User: The target is a PRC-barrel domain-containing protein from Streptomyces: MLFSEARGRPVIDLATAEAVGTISTCTLAGSPARITGLRLKAKGRARPEVDWDRIHAFGSDAVTVDAGDRIRDERDIEPSDPAHSRHDPLDKPVLAETGAGGGTLMDIDFDEATGEVRHLITTDGRITGDHLLEVGSYATIVTD

The starting nanobody, numbered sequentially along its chain, is: EVQLVESGGGLVQAGGSLRLSCVASGITISNAIMAWYRQPPGNERDWVATIHGDVSYEADSVKGRFTVSRDNAKNTLYLQMNSLEPEDTATYYCWDIIRKIWGQGTLVTVSS

This is the structural model for those sequences.
């Protein structure tokens, strides 16, 4: 499915029966190309983040999670693994590792059951997910 | 119109068991995110359990004693309550989390 189709879906924590927020953006990693987490819009200044492994179901009406006490503000989490980036990849440049331009990342085609990234959807076309190397603060880096 | 109807409440001695039912109409519970709540006399409603798909979660106060399940063919949600204690005395409600629809409740009284 396209990530743009998932934006705005409510996220329900099954452990509390409460809405945590709505899907705003995601985090990615390469090798393998996958969604690693969801960043949510919530009331006030809170910016909750849910790791992909806490997702029970990616439903059309809502995403359900069993996050409990593990929902954290994205501003308080530092990535420890460069392949597991905490940077928002959307609306940012895509660059080859050689420095060649690949357009702007507009959307992500992913498997809602596994989080596998099938394609990066750019202004210059589609890039298969196995080309994803890393997501930096300013750009997504891909192989040629 | 969506309706949720609870049944199976009654008087039971401590240590006993009951199974509550919640029959749904106007929705298909296999696709719903459903919960059980309870309201002890003179208190607010407390969360008891949640079910979505094949996954369920229970509050710590009832974990290991209560089990939530469903029968999709009967469009019915269940709460199996074992090892009942006087503190479990409450009106029990089923709840559709997304549609925000309550049932009317069923009273459970646990005597010592």
């Amino acid at each position: 499915m396209l990530f743009s189709e998932a934006r705005g879906r409510p996220v329900i924590d099954l452990a509390t029966a409460e809405a945590v927020g709505t899907i705003s953006t995601c985090t990615l990693a390469g090798s393998p190309a996958r969604i690693t987490g969801l960043r949510l819009k919530a009331k006030g200044r809170a910016r909750p983040e849910v790791d992909w492994d806490r997702i029970h179901a990616f439903g059309s009406d809502a995403v359900t999670v069993d996050a409990g006490d593990r929902i954290r503000d994205e501003r308080d989490i530092e990535p420890s693994d460069p392949a597991h980036s905490r940077h928002d990849p959307l609306d940012k440049p895509v660059l080859a590792e050689t420095g060649a331009g690949g357009g702007t990342l507009m959307d992500i085609d992913f498997d809602e059951a596994t989080g596998e990234v099938r394609h990066l959807i750019t202004t210059d076309g589609r890039i298969t997910g196995d080309h994803l190397l890393e997501v930096g603060s300013y750009a997504t880096i891909v192989t040629d | 119109e969506v309706q949720l109807v609870e049944s199976g409440g009654g008087l039971v001695q401590a240590g006993g068991s009951l199974r509550l039912s919640c029959v749904a109409s106007g929705i298909t519970i296999s696709n719903a995110i459903m919960a059980w709540y309870r309201q002890p006399p003179g208190n607010e409603r407390d969360w008891v359990a949640t079910i979505h798909g094949d996954v369920s979660y229970e509050a710590d106060s009832v974990k290991g004693r209560f089990t939530v399940s469903r029968d999709n063919a009967k469009n019915t949600l269940y709460l199996q309550m074992n090892s009942l204690e006087p503190e479990d005395t409450a009106t029990y409600y089923c709840w559709d989390i997304i549609r925000k629809i309550w049932g009317q409740g069923t009273l459970v009284t646990v005597s010592s």

Model: All structures and binding effects discussed here come from computation rather than experiment.

User: What does G53L+Y57A+I97K do to the nanobody?

Model: It is predicted to impair binding. Originally, CDR2's G53 grazes target H56 and Y57 lies against target L14 and A15, while CDR3's I97 meets target I12 and A17. The mutant cannot be placed reliably. A charge beside those nonpolar residues may be costly, but no substitution can be singled out.

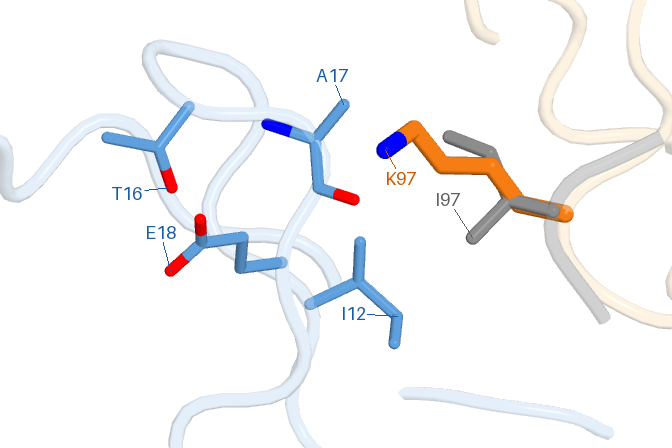
I97K overlaid on the earlier pose near target I12, T16, A17 and E18, with the old side chain gray, the new orange and the target blue. Only one of the repeated predictions is pictured each time, with dashes for its possible hydrogen bonds; a bond that most other predictions lack is treated as absent in the text.

User: What about I97F?

Model: This mutant underperforms the starting design in silico and has no dependable pose. Phenylalanine stays hydrophobic, but its ring may be too bulky for the space isoleucine occupies beside target I12 and A17.

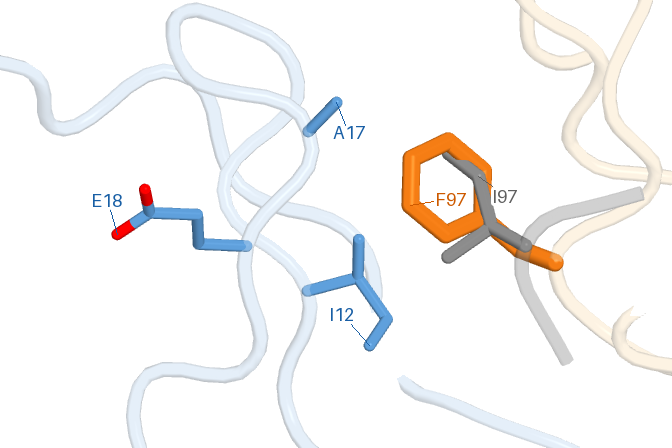
I97F superimposed on the earlier pose, with target I12, A17 and E18.

User: And I98L, next door in CDR3?

Model: The calculation disfavors it. I98 nestles against target I12 and A62, whereas leucine leaves the binding mode uncertain. The two side chains are isomers, so the position of the branch may matter.

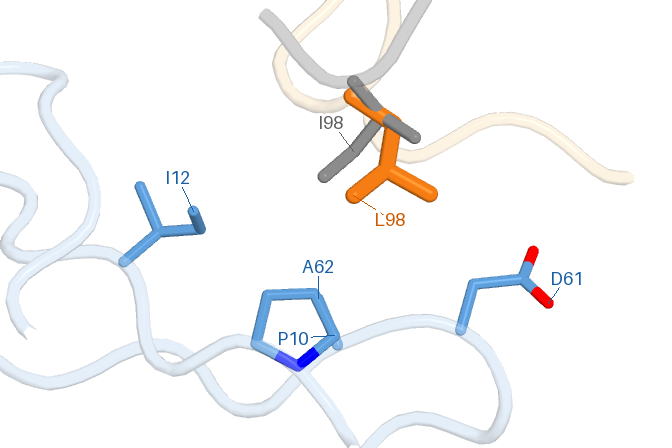
I98L with target P10, I12, D61 and A62.

User: How does G53E fare?

Model: It is expected to enhance affinity and becomes the current lead. Glycine only brushes target H56, and glutamate brushes both H56 and A57 of the target. Such faint contacts do not explain the gain.

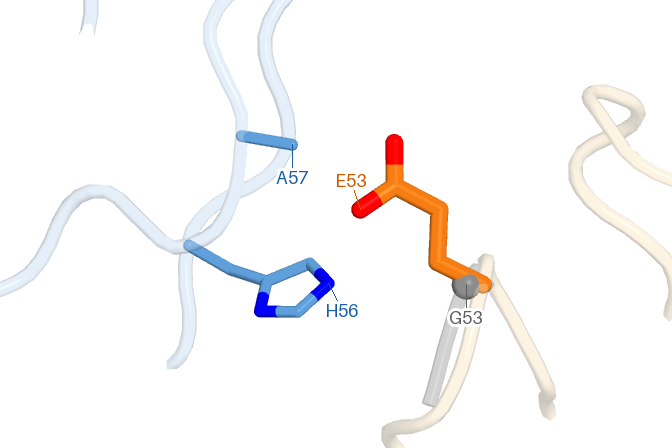
G53E beside target H56 and A57.

User: What happens with I98L on this background?

Model: It comes out far behind in the prediction. In the current lead, I98 fits against target P10 as well as I12 and A62. Leucine again gives no trustworthy complex, suggesting that this patch selects for shape as well as hydrophobicity.

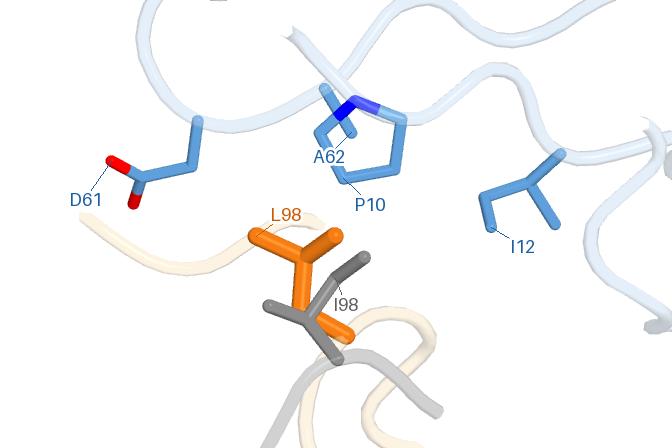
I98L among target P10, I12, D61 and A62.

User: How about T50D+I98D?

Model: The pair is predicted to impair binding severely. T50 in CDR2 sits against target L14 and hydrogen-bonds to its backbone, while I98 covers the nonpolar patch. The mutant's placement is unresolved. Either aspartate could pay a price for shedding water, and D98 might also be repelled by target D61.

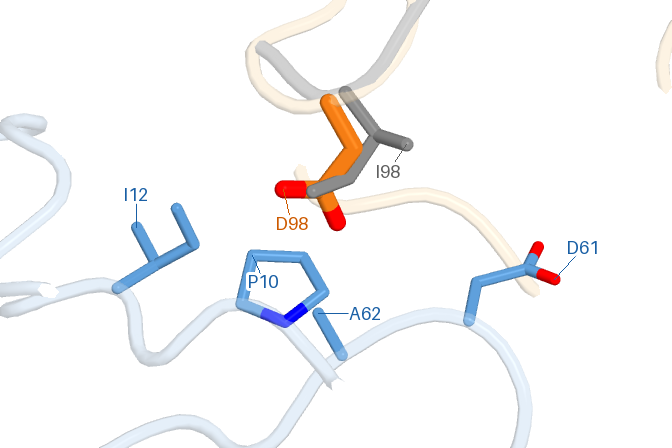
I98D overlaid on the earlier pose, with target P10, I12, D61 and A62.

User: What does V55H do?

Model: It underperforms badly in silico. V55 in CDR2 rests on target L14 and H56, and no reliable pose emerges with histidine. A larger, more polar ring may not fit among the neighbors it has in this design.

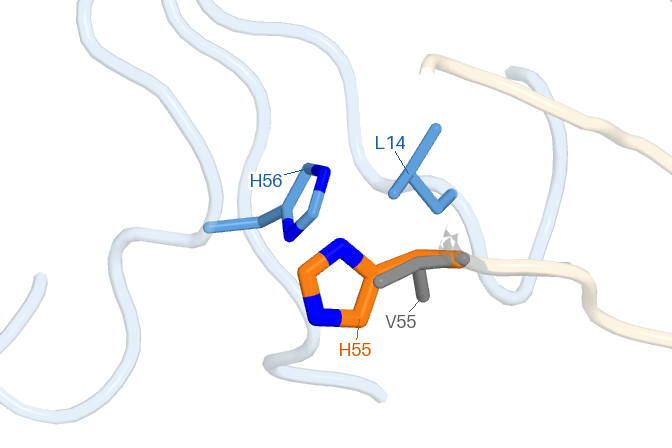
V55H superimposed on the earlier pose near target L14 and H56.

User: And A32K, in CDR1?

Model: It is expected to reduce affinity. A32 has no lasting contact with the target, and the lysine mutant's position is uncertain, so the contacts offer no explanation.

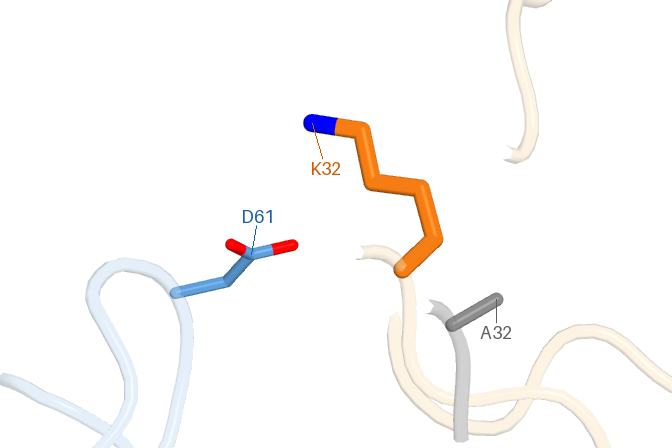
A32K near target D61.

User: What is the result for Y57K?

Model: The calculation strongly disfavors it. In the current lead, Y57 lies against target L14, A15 and D66 and hydrogen-bonds to D66. Lysine could in principle pair with that aspartate, but no convincing complex forms. A flexible, charged chain may be a poor cover for L14 and A15.

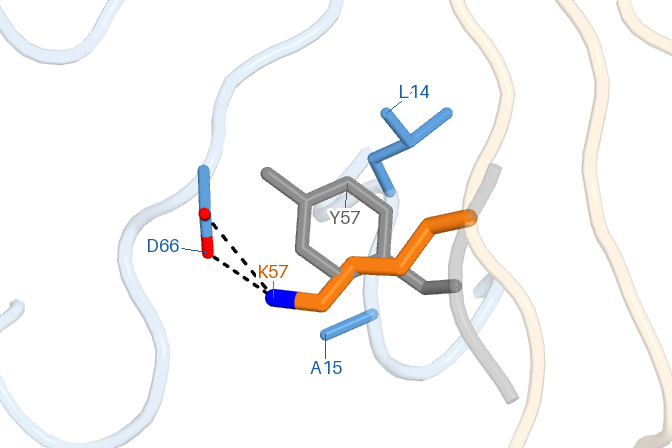
Y57K with target L14, A15 and D66.

User: And V55I+Y57R?

Model: This mutant falls far behind in the prediction, without a settled pose. Isoleucine enlarges the side chain facing target L14 and H56, and arginine replaces the tyrosine bonded to target D66. The result echoes Y57K, though V55I may contribute.

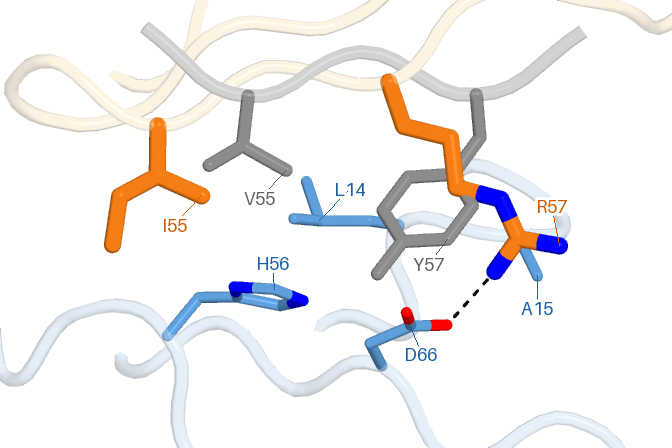
Y57R and V55I with target L14, A15, H56 and D66.

User: What about D54S+V55N+R99G?

Model: It is predicted to impair binding greatly. In the current lead, CDR2's D54 skims target H56, V55 meets target L14 and H56, and CDR3's R99 forms a salt bridge with target D61. The mutant has no clear placement. Removing the charge pair or making position 55 polar could each matter.

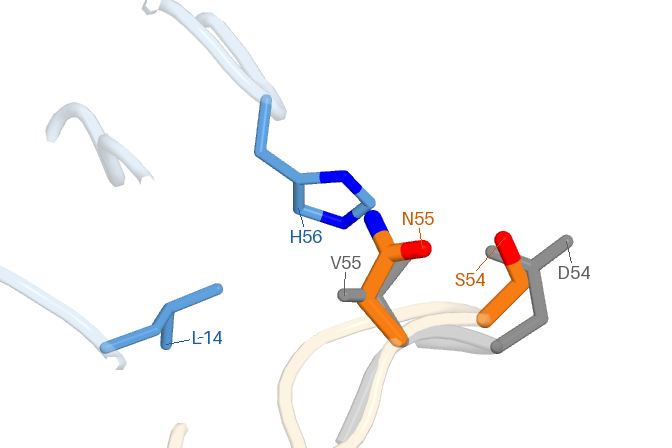
V55N and D54S overlaid on the earlier pose, with target L14 and H56.

User: How does A32K+V55H+Y57A do?

Model: It outperforms the current lead in silico and replaces it. K32 reaches target D61, where alanine had no steady contact. H55 keeps valine's contact with target H56 but leaves L14. Binder A57 still meets target L14 and A15 while giving up D66. Elsewhere, binder N31 gains a hydrogen bond to target S60 and E53 settles against target A57, while framework W47 loses target A17 and CDR2's H52 loses target L14.

A32K and V55H were each disfavored alone, so their effects appear to depend on context. Removing the tyrosine may let the nanobody shift, but no mutant isolates that.

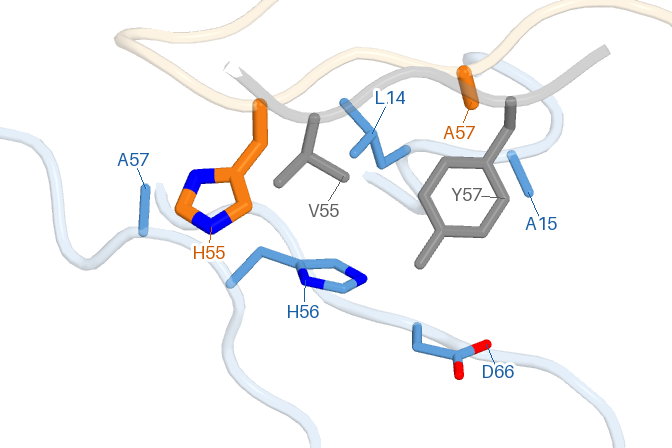
Y57A and V55H with target L14, A15, H56, A57 and D66.

User: What does D54G change?

Model: The calculation favors it, making this the current lead. Neither aspartate nor glycine holds a steady target contact here, so any reason is indirect. Glycine might ease the CDR2 turn, or losing a negative charge might suit this acidic target.

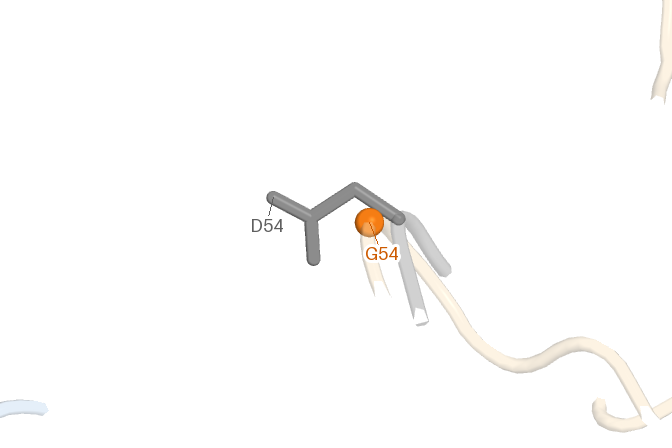
D54G, with no target residue close enough to be drawn.

User: What about T50Y+E53M+H55T?

Model: It is expected to reduce affinity sharply, and its pose is unreliable. In the current lead, T50 and H55 hydrogen-bond to the backbone of target L14 and H56, respectively, and lie against those residues, while E53 contacts target A57. Tyrosine may crowd the interface and threonine at 55 may fall short, but the effects cannot be separated.

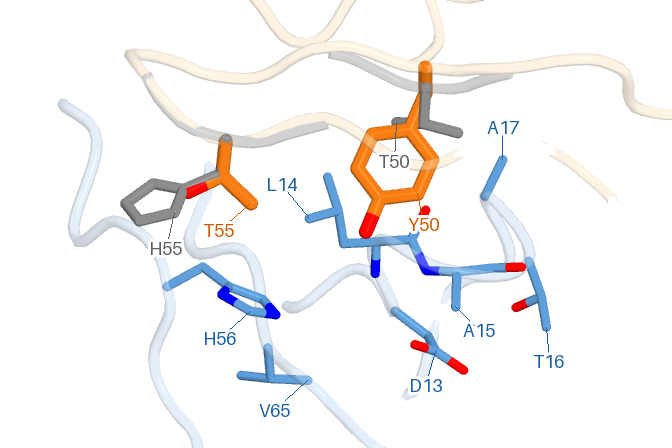
T50Y and H55T superimposed on the earlier pose, with target D13, L14, A15, T16, A17, H56 and V65.

User: And I97V?

Model: This one is predicted to improve binding and is carried forward. Valine keeps isoleucine's contacts with target I12 and A17 using one carbon fewer. Together with I97F, that suggests the position suits a compact hydrophobic side chain.

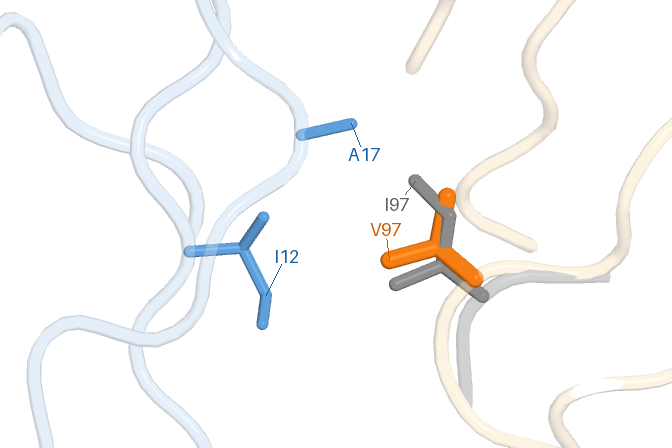
I97V beside target I12 and A17.

User: How does the binder's A57L fare?

Model: It underperforms by a wide margin in silico. Leucine touches target L14 and A15 just as alanine does, but contacts rearrange elsewhere. The backbone of binder I33 and residue H52 gain hydrogen bonds to target D61, and target A62 trades I33 for H52. The N31 bond to target S60 and the R99 salt bridge to target D61 disappear. The added bulk may nudge this version of the nanobody into a poorer fit.

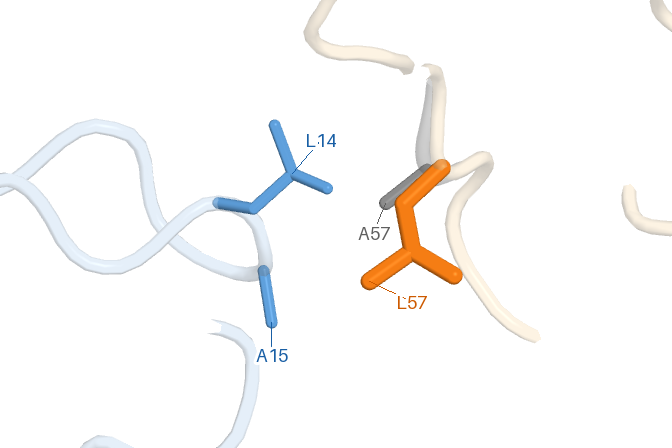
Binder A57L with target L14 and A15.

User: What about I33L+S56T?

Model: It comes out ahead in the prediction and becomes the current lead. In CDR1, L33 keeps isoleucine's contacts with target I12 and T64, drops A62 and hydrogen-bonds through its backbone to target D61. CDR2's T56, like serine, only grazes target L14. Binder K32 takes over from N31 in bonding to target S60, H52 gains a hydrogen bond to target D61 and contact with A62, and V97 loses target I12 and A17.

L33 looks the likelier cause, but it is not isolated. Similar D61 bonds appeared with A57L, so they alone cannot explain the gain.

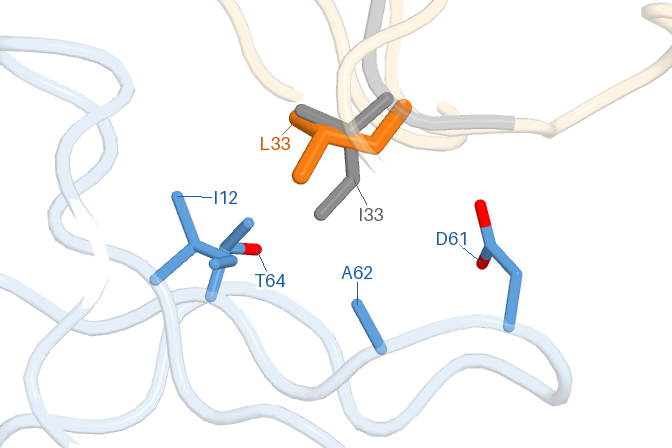
I33L with target I12, D61, A62 and T64.

User: And K32N+E53L+H55V?

Model: The calculation disfavors it. N32 loses lysine's hydrogen bond to target S60 and only skims target D61. L53 contacts target A57 as glutamate does. V55 still meets target H56, but lacks histidine's bond to that residue's backbone and its contact with target A57. The lost hydrogen bonds plausibly account for the decline.

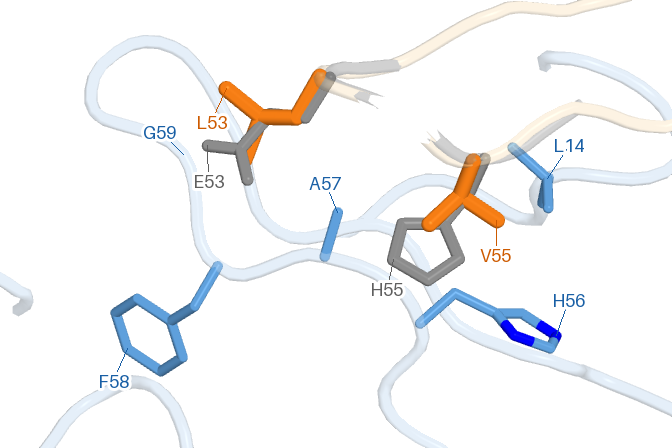
H55V and E53L with target L14, H56, A57, F58 and G59.

User: Which design is best overall?

Model: The one carrying A32K+I33L+G53E+D54G+V55H+S56T+Y57A+I97V, which far outperforms the start in silico and has a confidently modelled interface: EVQLVESGGGLVQAGGSLRLSCVASGITISNKLMAWYRQPPGNERDWVATIHEGHTAEADSVKGRFTVSRDNAKNTLYLQMNSLEPEDTATYYCWDVIRKIWGQGTLVTVSS

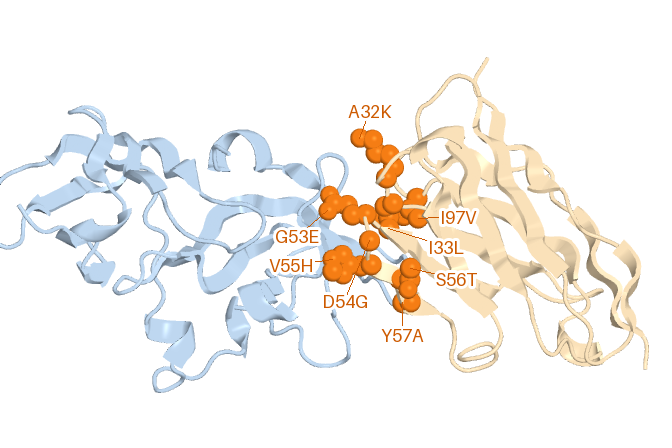
The final complex, with the target pale blue, the binder pale orange and side chains that differ from the start as orange spheres.

User: What does this target want from a binder?

Model: The predictions favor closely fitted hydrophobic side chains on the strand surface around target I12: isoleucine at binder 98, spanning target P10, I12, D61 and A62, and leucine at 33, against target I12 and T64. Along the target's L14 to T16 loop, they favor keeping W47 and T50, with its hydrogen bond to the L14 backbone, and a small alanine at binder 57 alongside K32 and H55.

Polar side chains hold the other edge in the model. K32 bonds to target S60, H52 to target D61 and T64, and H55 to the backbone of target H56, while E53 rests on target A57. Glycine at 54 and valine at 97 are favored despite having no steady contact in the final complex.

The calculations discourage leucine at binder 98, an aromatic ring at 97, and lysine or leucine at 57. Aspartate at 50 or 98, tyrosine at 50 and arginine at 57 are also suspect, though seen only in combinations. K32 and H55 are favored only together with Y57A, so those three are best kept as a set.